The target is the molybdopterin synthase sulfur carrier subunit from Thermoplasmata.

Target sequence: MKVKLRFYSAHREIVGTREMEIEIEEKATIKDVMRKLIERYPGLRELENSTLYSLNHKYAKGDEELKDGDELAIFPPVEGG

Starting minibinder: PVDEYIEKFKKLFGDMDDEEREFWKEVERVMRKNVKKLEKLSPEARRKLLQKGSVVMINSLLGNKGAFEKEFEKLLDELLAEQ

Backbone model:
């Protein structure tokens, strides 16, 4: 099944694009997707524990299962230093 | 101090496309409208605002940009009440 990813801030810089479409296994979670991204883009590993998610325009913790056609935004928290 | 928040949140988008730039005008307006409340935030409430406000911005941009003002001000009022 296919999911659209959108990247912001540091995640966008590491991945090198604003968005991409990926193919994932059935019942894959947001965190499963993040682990696959880290395999391809190792720089994301340091960001994993601080990453925020928006699934279909709603806050997501990362445990949610993805469905075909889902839109997932992936970004860091904005920090004051 | 409101300019500091504006600059920090702007980093979320980096090089903005036209849609992001248009939305950003609304973000700046709302933040400047609320400068007094923003100045009252404790250091911990500021940290929470930066984190949760980022989610509000992304959700509004991708979903309903017209809801940003209400959702951001709701978050801000909740943080002020907690401190």
């Amino acid at each position: 099944m296919k999911v659209k990813l959108r990247f912001y801030s540091a995640h966008r810089e590491i991945v090198g694009t604003r968005e991409m479409e990926i193919e994932i296994e059935e019942k894959a979670t947001i965190k499963d997707v993040m682990r696959k991204l880290i395999e391809r883009y190792p720089g994301l590993r340091e960001l994993e524990n601080s990453t925020l998610y928006s699934l279909n325009h709603k806050y997501a913790k990362g445990d949610e299962e993805l469905k075909d056609g889902d839109e997932l935004a992936i970004f860091p928290p904005v920090e004051g230093g | 101090p409101v300019d500091e928040y504006i600059e920090k949140f702007k980093k979320l988008f980096g090089d903005m496309d036209d849609e992001e730039r248009e939305f950003w005008k609304e973000v700046e307006r709302v933040m400047r409208k609320n400068v007094k409340k923003l100045e009252k935030l404790s250091p911990e409430a500021r940290r929470k605002l930066l984190q949760k406000g980022s989610v509000v911005m992304i959700n509004s941009l991708l979903g309903n940009k017209g809801a940003f003002e209400k959702e951001f001000e709701k978050l801000l009022d909740e943080l002020l009440a907690e401190q």

All structures and binding effects described here were predicted by computation, and none was measured.

## Variant 1

The first variant was Asp17→Leu/Leu50→Phe. Predicted call: reduced binding. In binder helix 3, Phe50 lay against target Val78 and Gly80 just as leucine had, while loop residue Leu17 lost aspartate's faint contact with target Arg18. Binder Asp15 and Met16 gained contacts, but Lys11 and Leu12 lost their backbone hydrogen bonds to target Ser9, which may have mattered more.

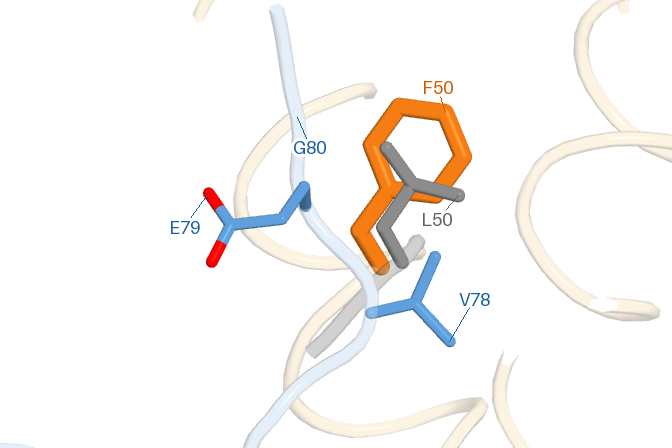
Leu50→Phe near target Val78, Glu79 and Gly80, with the old side chain gray, the new one orange and the target's residues blue. Only one of the repeated predictions is pictured each time, with dashes for its possible hydrogen bonds; the text counts only contacts that most of the models share.

## Variant 2

The Phe9→Tyr/Glu20→Asp change seemed to hurt predicted binding badly, leaving no reliable model of the complex. In the reference, Phe9 of helix 1 rested on target Val78, and Glu20 of helix 2 formed salt bridges with target Arg12 and Arg18. Either the added hydroxyl or the shorter acid could have been responsible.

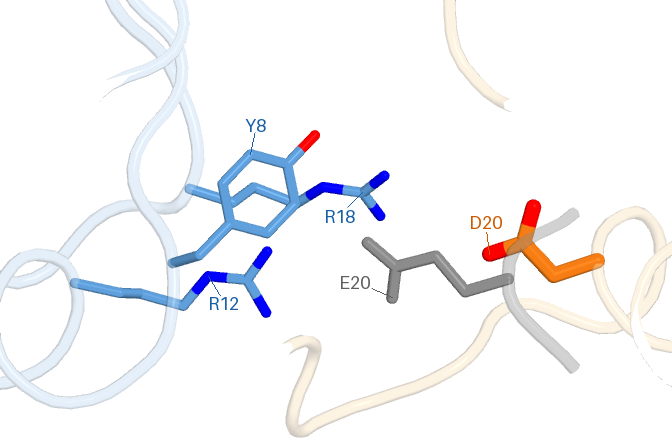
Glu20→Asp near target Tyr8, Arg12 and Arg18.

## Variant 3

The binder bearing Glu20→Tyr/Asn59→Asp was predicted to engage the target far less tightly than the reference, and could not be placed with confidence. Tyrosine removed the charge facing the two target arginines. Aspartate removed a hydrogen-bond donor from helix 3, where Asn59 had bonded to target Ser54 and touched target His57 and Lys58.

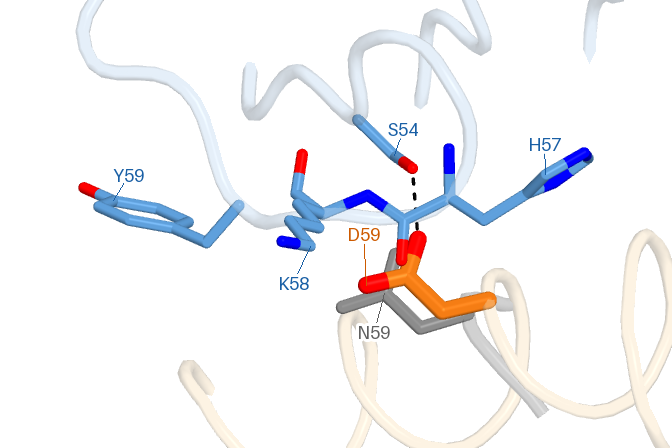
Asn59→Asp near target Ser54, His57, Lys58 and Tyr59.

## Variant 4

In the modelled complex, Leu50→Ile/Ile58→Phe reduced affinity sharply. Binder Ile58 had nestled against target Tyr8 and Phe75, where a ring may have been too bulky, and Ile50 put a branched side chain where leucine had met target Val78. With no trustworthy pose, neither explanation could be checked.

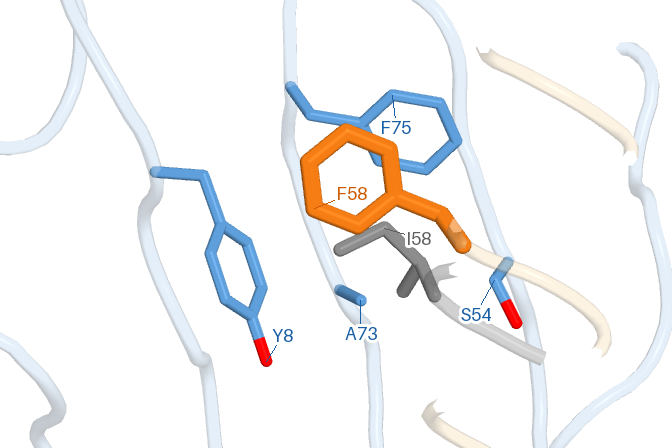
Ile58→Phe near target Tyr8, Ser54, Ala73 and Phe75.

## Variant 5

Next came Leu12→Lys/Gln51→Gly. Predicted call: much weaker binding, with the binder's placement uncertain. Leu12, in helix 1, had covered target Phe75 and Val78, a greasy patch probably ill suited to a charge. Glycine removed the side chain that met target Leu52 and Pro77, and may also have loosened helix 3.

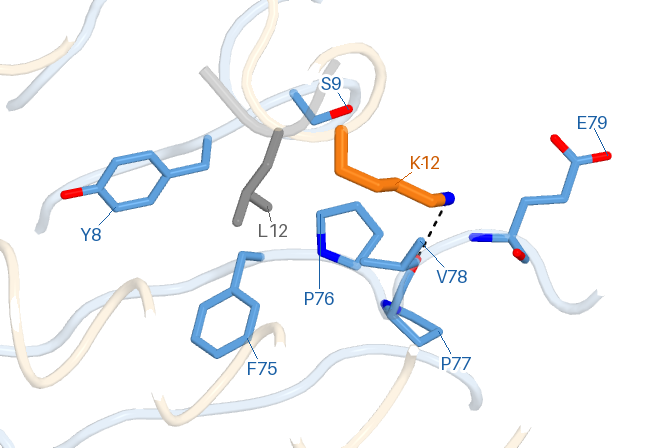
Leu12→Lys near target Ser9, Phe75 and Val78.

## Variant 6

The Met16→Pro change seemed to help predicted binding, and it became the reference. Like methionine, this loop proline only grazed the target, but its neighbors shifted. The backbones of binder Gly14 and Asp15 took over from Phe13 in hydrogen bonding to target Arg12, and Asp15 gained a salt bridge with target Arg18. Proline plausibly held the loop in a shape that suited both arginines.

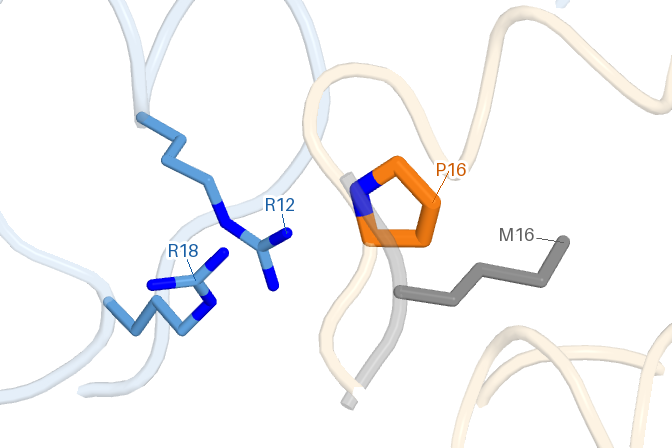
Met16→Pro near target Arg12 and Arg18.

## Variant 7

The binder bearing Arg47→Glu/Leu62→Lys was expected to engage the target less tightly than the reference. Position 47 made no lasting contact either way. Further along helix 3, Leu62 had touched target Arg6 and His57. Lysine lost the backbone hydrogen bond to His57 and brought a positive charge close to Arg6, suggesting repulsion.

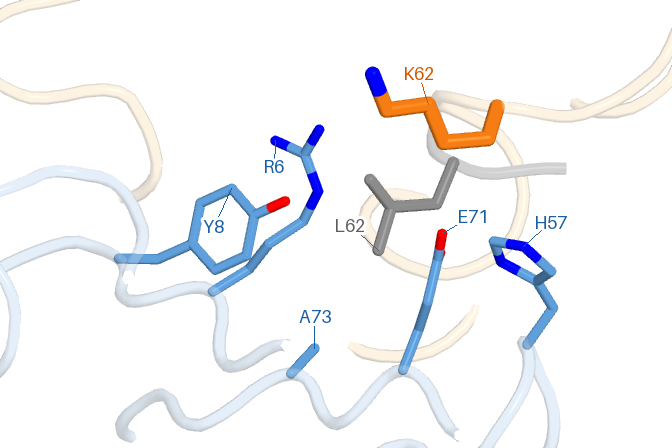
Leu62→Lys near target Arg6, Tyr8 and His57.

## Variant 8

For the modelled complex, Pro1→Gly/Leu62→Glu was an affinity-enhancing change, and both edits were carried forward. Binder residue 1 stayed clear of the target, making Glu62 the likelier contributor. It touched target Arg6 and hydrogen bonded to target Tyr8, and its charge probably suited that basic edge, although binder Leu12 lost its backbone bond to target Ser9.

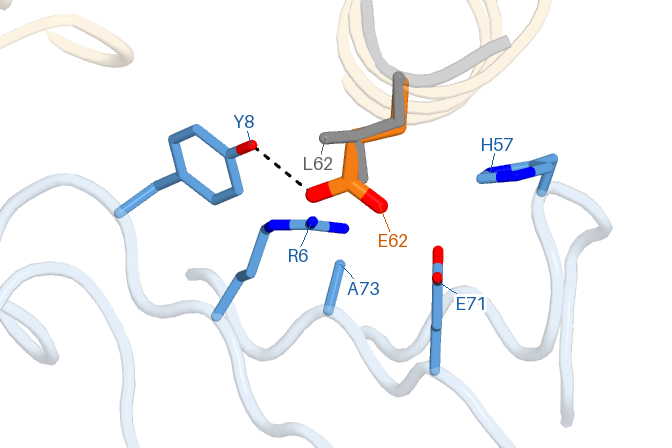
Leu62→Glu near target Arg6, Tyr8 and His57.

## Variant 9

Leu12→Tyr/Asp15→Glu followed. Predicted call: greatly reduced binding. Tyr12 left target Phe75, spread over target Pro76 through Val78 and hydrogen bonded to the Pro76 backbone. Glu15 lost aspartate's salt bridge to target Arg18 and its backbone bond to Arg12, and binder Lys11 and Gly14 lost backbone bonds too. The new contacts apparently could not repay those losses.

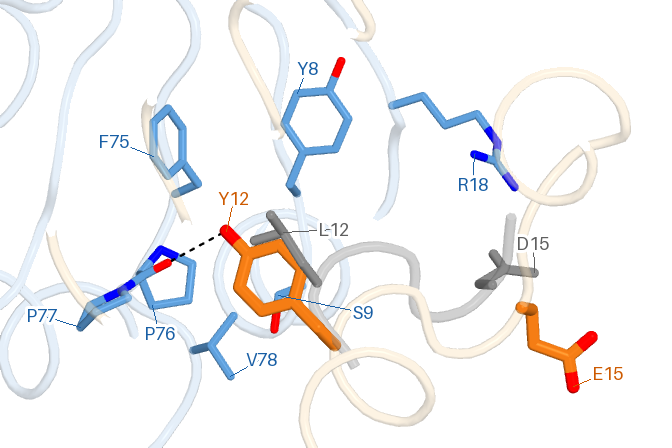
Leu12→Tyr/Asp15→Glu near target Ser9, Arg18, Phe75 and Pro76.

## Variant 10

The Glu20→Ala change seemed to hurt a great deal in the prediction. Alanine could not replace the salt bridge to target Arg12, and binder Lys11, Gly14 and Asp15 all lost backbone hydrogen bonds to target Ser9 or Arg12. This single edit suggested that Glu20 anchored the whole neighboring loop.

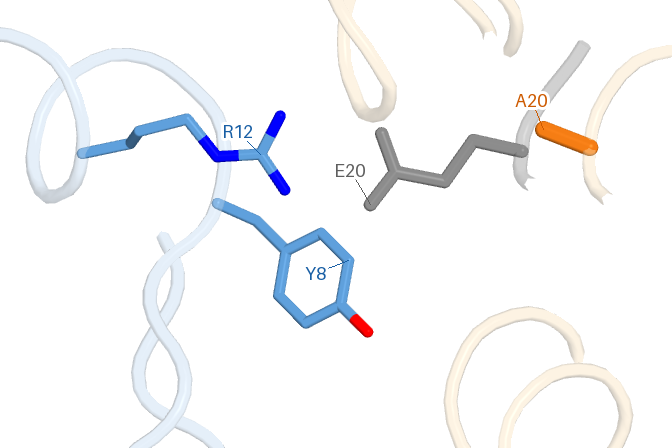
Glu20→Ala near target Tyr8 and Arg12.

## Variant 11

The binder bearing Leu50→Asn/Gln51→Val was predicted to engage the target more tightly than the reference, and replaced it. Asn50 kept leucine's contact with target Val78 and added a backbone-to-backbone hydrogen bond there. Val51 settled onto target Leu52, which glutamine had only brushed, a sensible pairing of two hydrophobic side chains. Their separate contributions were unknown.

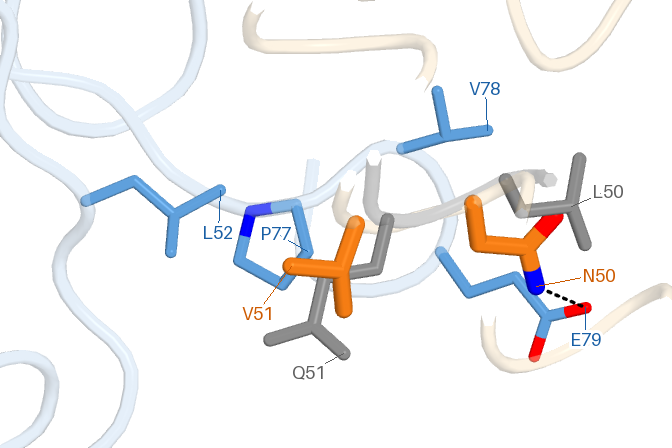
Leu50→Asn/Gln51→Val near target Leu52, Pro77 and Val78.

## Variant 12

In the computed complex, Leu12→Met/Glu20→Ala was strongly affinity-reducing. Met12 kept the backbone bond to target Ser9 but moved from Phe75 toward target Pro76 through Val78. Ala20 gave up both arginine salt bridges, and the same three backbone bonds vanished as with Glu20→Ala alone, so that edit could have accounted for the result.

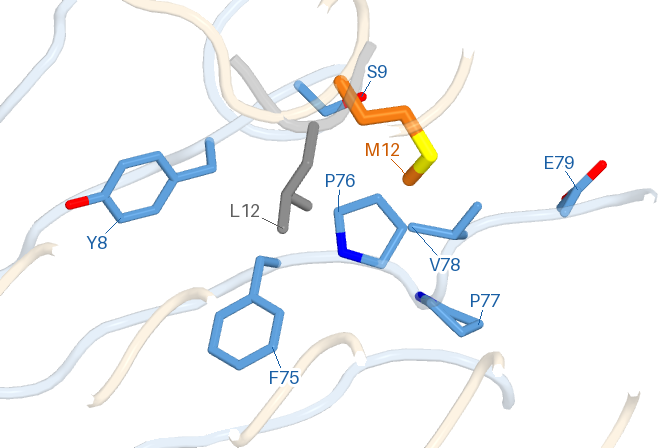
Leu12→Met near target Ser9, Phe75, Pro76 and Val78.

## Variant 13

Leu12→Tyr was then tried alone. Predicted call: reduced binding. The ring touched more of the target, including Tyr8, Phe75 and Val78, and hydrogen bonded to the target's Pro76 backbone. However, binder residues 11 and 12 both lost their backbone bonds to target Ser9, as if the extra bulk had displaced the end of helix 1.

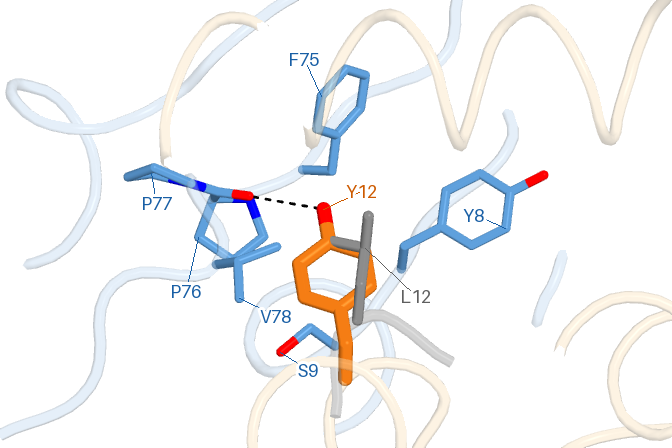
Leu12→Tyr near target Tyr8, Ser9, Phe75 and Pro76.

## Variant 14

The Phe9→Ile change seemed to hurt predicted binding severely. Isoleucine still met target Val78, and binder Tyr5, Asn50 and Ser54 even gained contacts, so the interface did not explain the drop. The phenyl ring may have supported the binder's own fold.

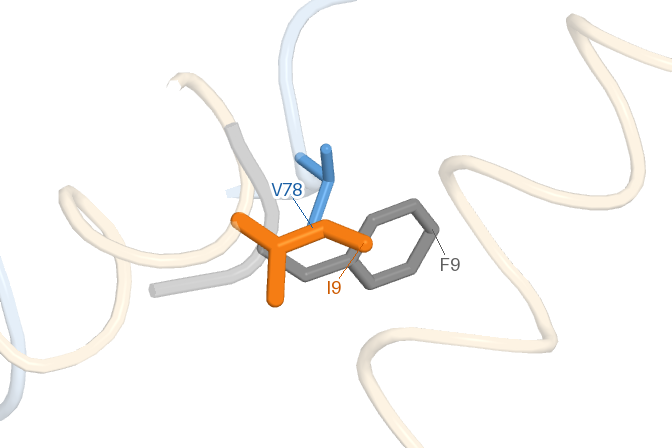
Phe9→Ile near target Val78.

## Variant 15

The binder bearing Lys8→Ala/Glu62→Leu was modelled as engaging the target less tightly than the reference. Position 8, in helix 1, only skimmed target Val78 and Glu79 with either residue. Leu62 regained its old contacts with target Arg6 and His57 but gave up the hydrogen bond to target Tyr8, and binder Glu20 lost its bridge to target Arg18. Those polar losses were a plausible cause.

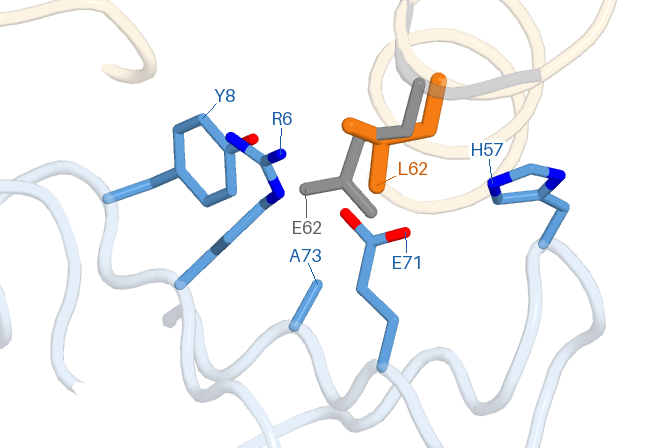
Glu62→Leu near target Arg6, Tyr8 and His57.

## Variant 16

For the predicted complex, Glu62→Leu/Lys65→Pro was a large affinity-reducing change. Leu62 again lacked the bond to target Tyr8, and this time made no backbone bond to target His57 either. Binder position 65 had no persistent target contact before or after, but proline may have distorted helix 4.

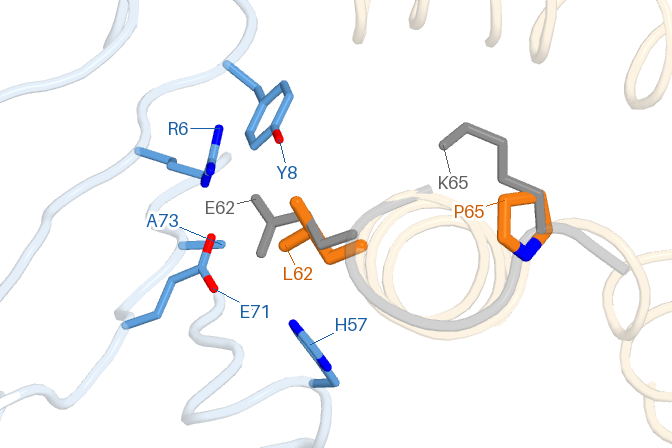
Glu62→Leu/Lys65→Pro, shown at position 62 near target Arg6, Tyr8 and His57.

## Variant 17

Glu62→Asp came next. Predicted call: weaker binding. Aspartate kept the hydrogen bond to target Tyr8 and the contact with target His57, and even formed a salt bridge with target Arg6. It no longer lay against Tyr8, however, so glutamate's extra length may have mattered more than that charge pair.

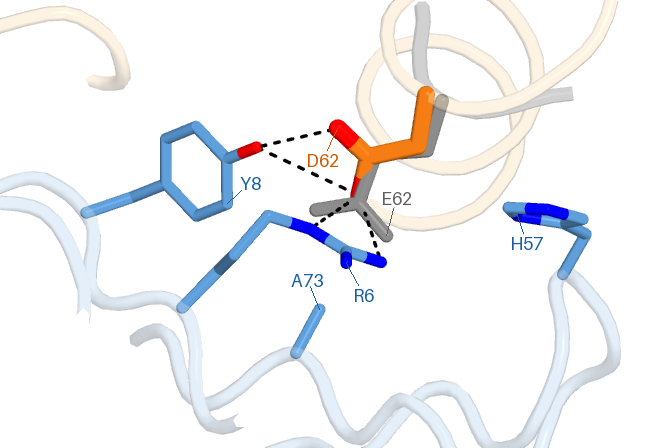
Glu62→Asp near target Arg6, Tyr8 and His57.

## Variant 18

The Asp17→Asn/Ser42→Thr change seemed to do essentially nothing to predicted binding, and the reference stayed. Both edits were conservative and in binder loops. Residue 17 just brushed target Arg18 with or without its charge, and residue 42 remained outside the interface.

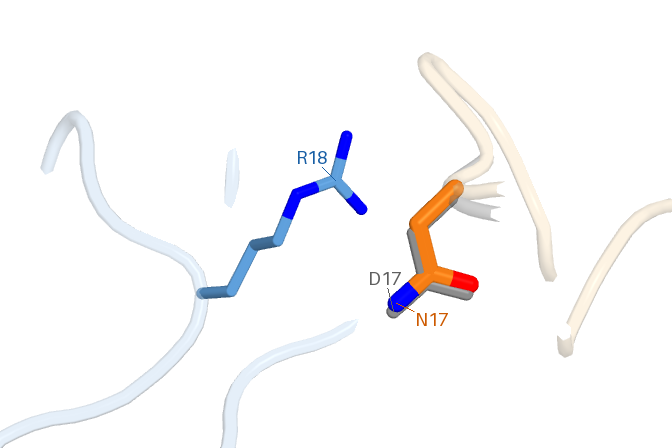
Asp17→Asn near target Arg18.

## Variant 19

The binder bearing Leu12→Met was predicted to engage the target about as tightly as the reference and was not kept. Flexible, hydrophobic methionine preserved the contact with target Phe75 and the backbone bond to target Ser9, and also reached target Val78. That may have offset losing the bonds from binder Lys11 to target Ser9 and binder Glu20 to target Arg18.

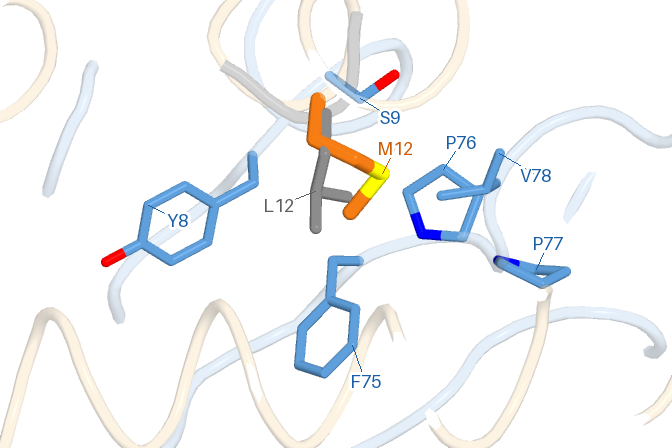
Leu12→Met near target Ser9, Phe75 and Val78.

## The overall best design

Variant 11 ranked best, combining Pro1→Gly/Met16→Pro/Leu50→Asn/Gln51→Val/Leu62→Glu. Its interface was modelled with confidence, and its predicted binding was far better than that of the starting design.

Final sequence: GVDEYIEKFKKLFGDPDDEEREFWKEVERVMRKNVKKLEKLSPEARRKLNVKGSVVMINSLEGNKGAFEKEFEKLLDELLAEQ

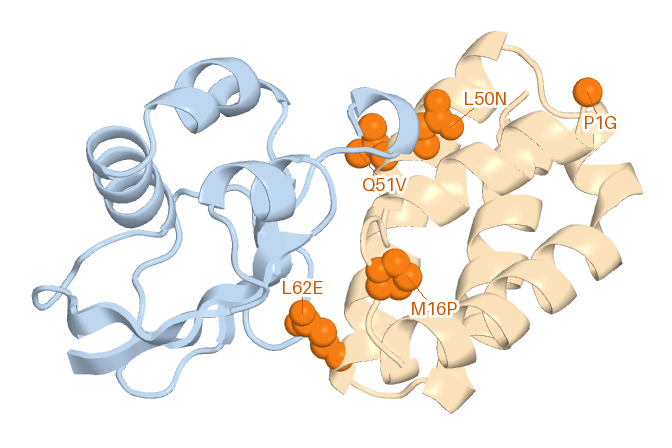
The final complex, with the target pale blue, the binder pale orange and the side chains that differ from the start as orange spheres.

## What this target wants

The predictions favored hydrophobic cover for target Tyr8, Leu52, Tyr59, Phe75 and Val78, supplied by binder Phe9, Leu12, Phe13, Val51, Val55, Ile58 and Leu61. Position 9 did best as phenylalanine, and position 12 as leucine or methionine.

Around that patch they favored acids: binder Glu20 and Asp15 facing target Arg12 and Arg18, with Pro16 in the loop, and Glu62 reaching target Tyr8. The best design also had hydrogen bonds from binder Lys11 and Leu12 to target Ser9, from binder Asn50 and Ser54 to the target's Val78 backbone, and from binder Asn59 to target Ser54 and His57.

Single edits argued against alanine at binder position 20, isoleucine at 9, tyrosine at 12 and aspartate at 62. Paired edits cautioned, less firmly, against lysine at 12 or 62, leucine at 62, a ring at 58, and glycine or proline within the helices. Extra contacts alone did not reliably improve predicted binding, especially when they came at the cost of backbone hydrogen bonds to target Ser9 or Arg12.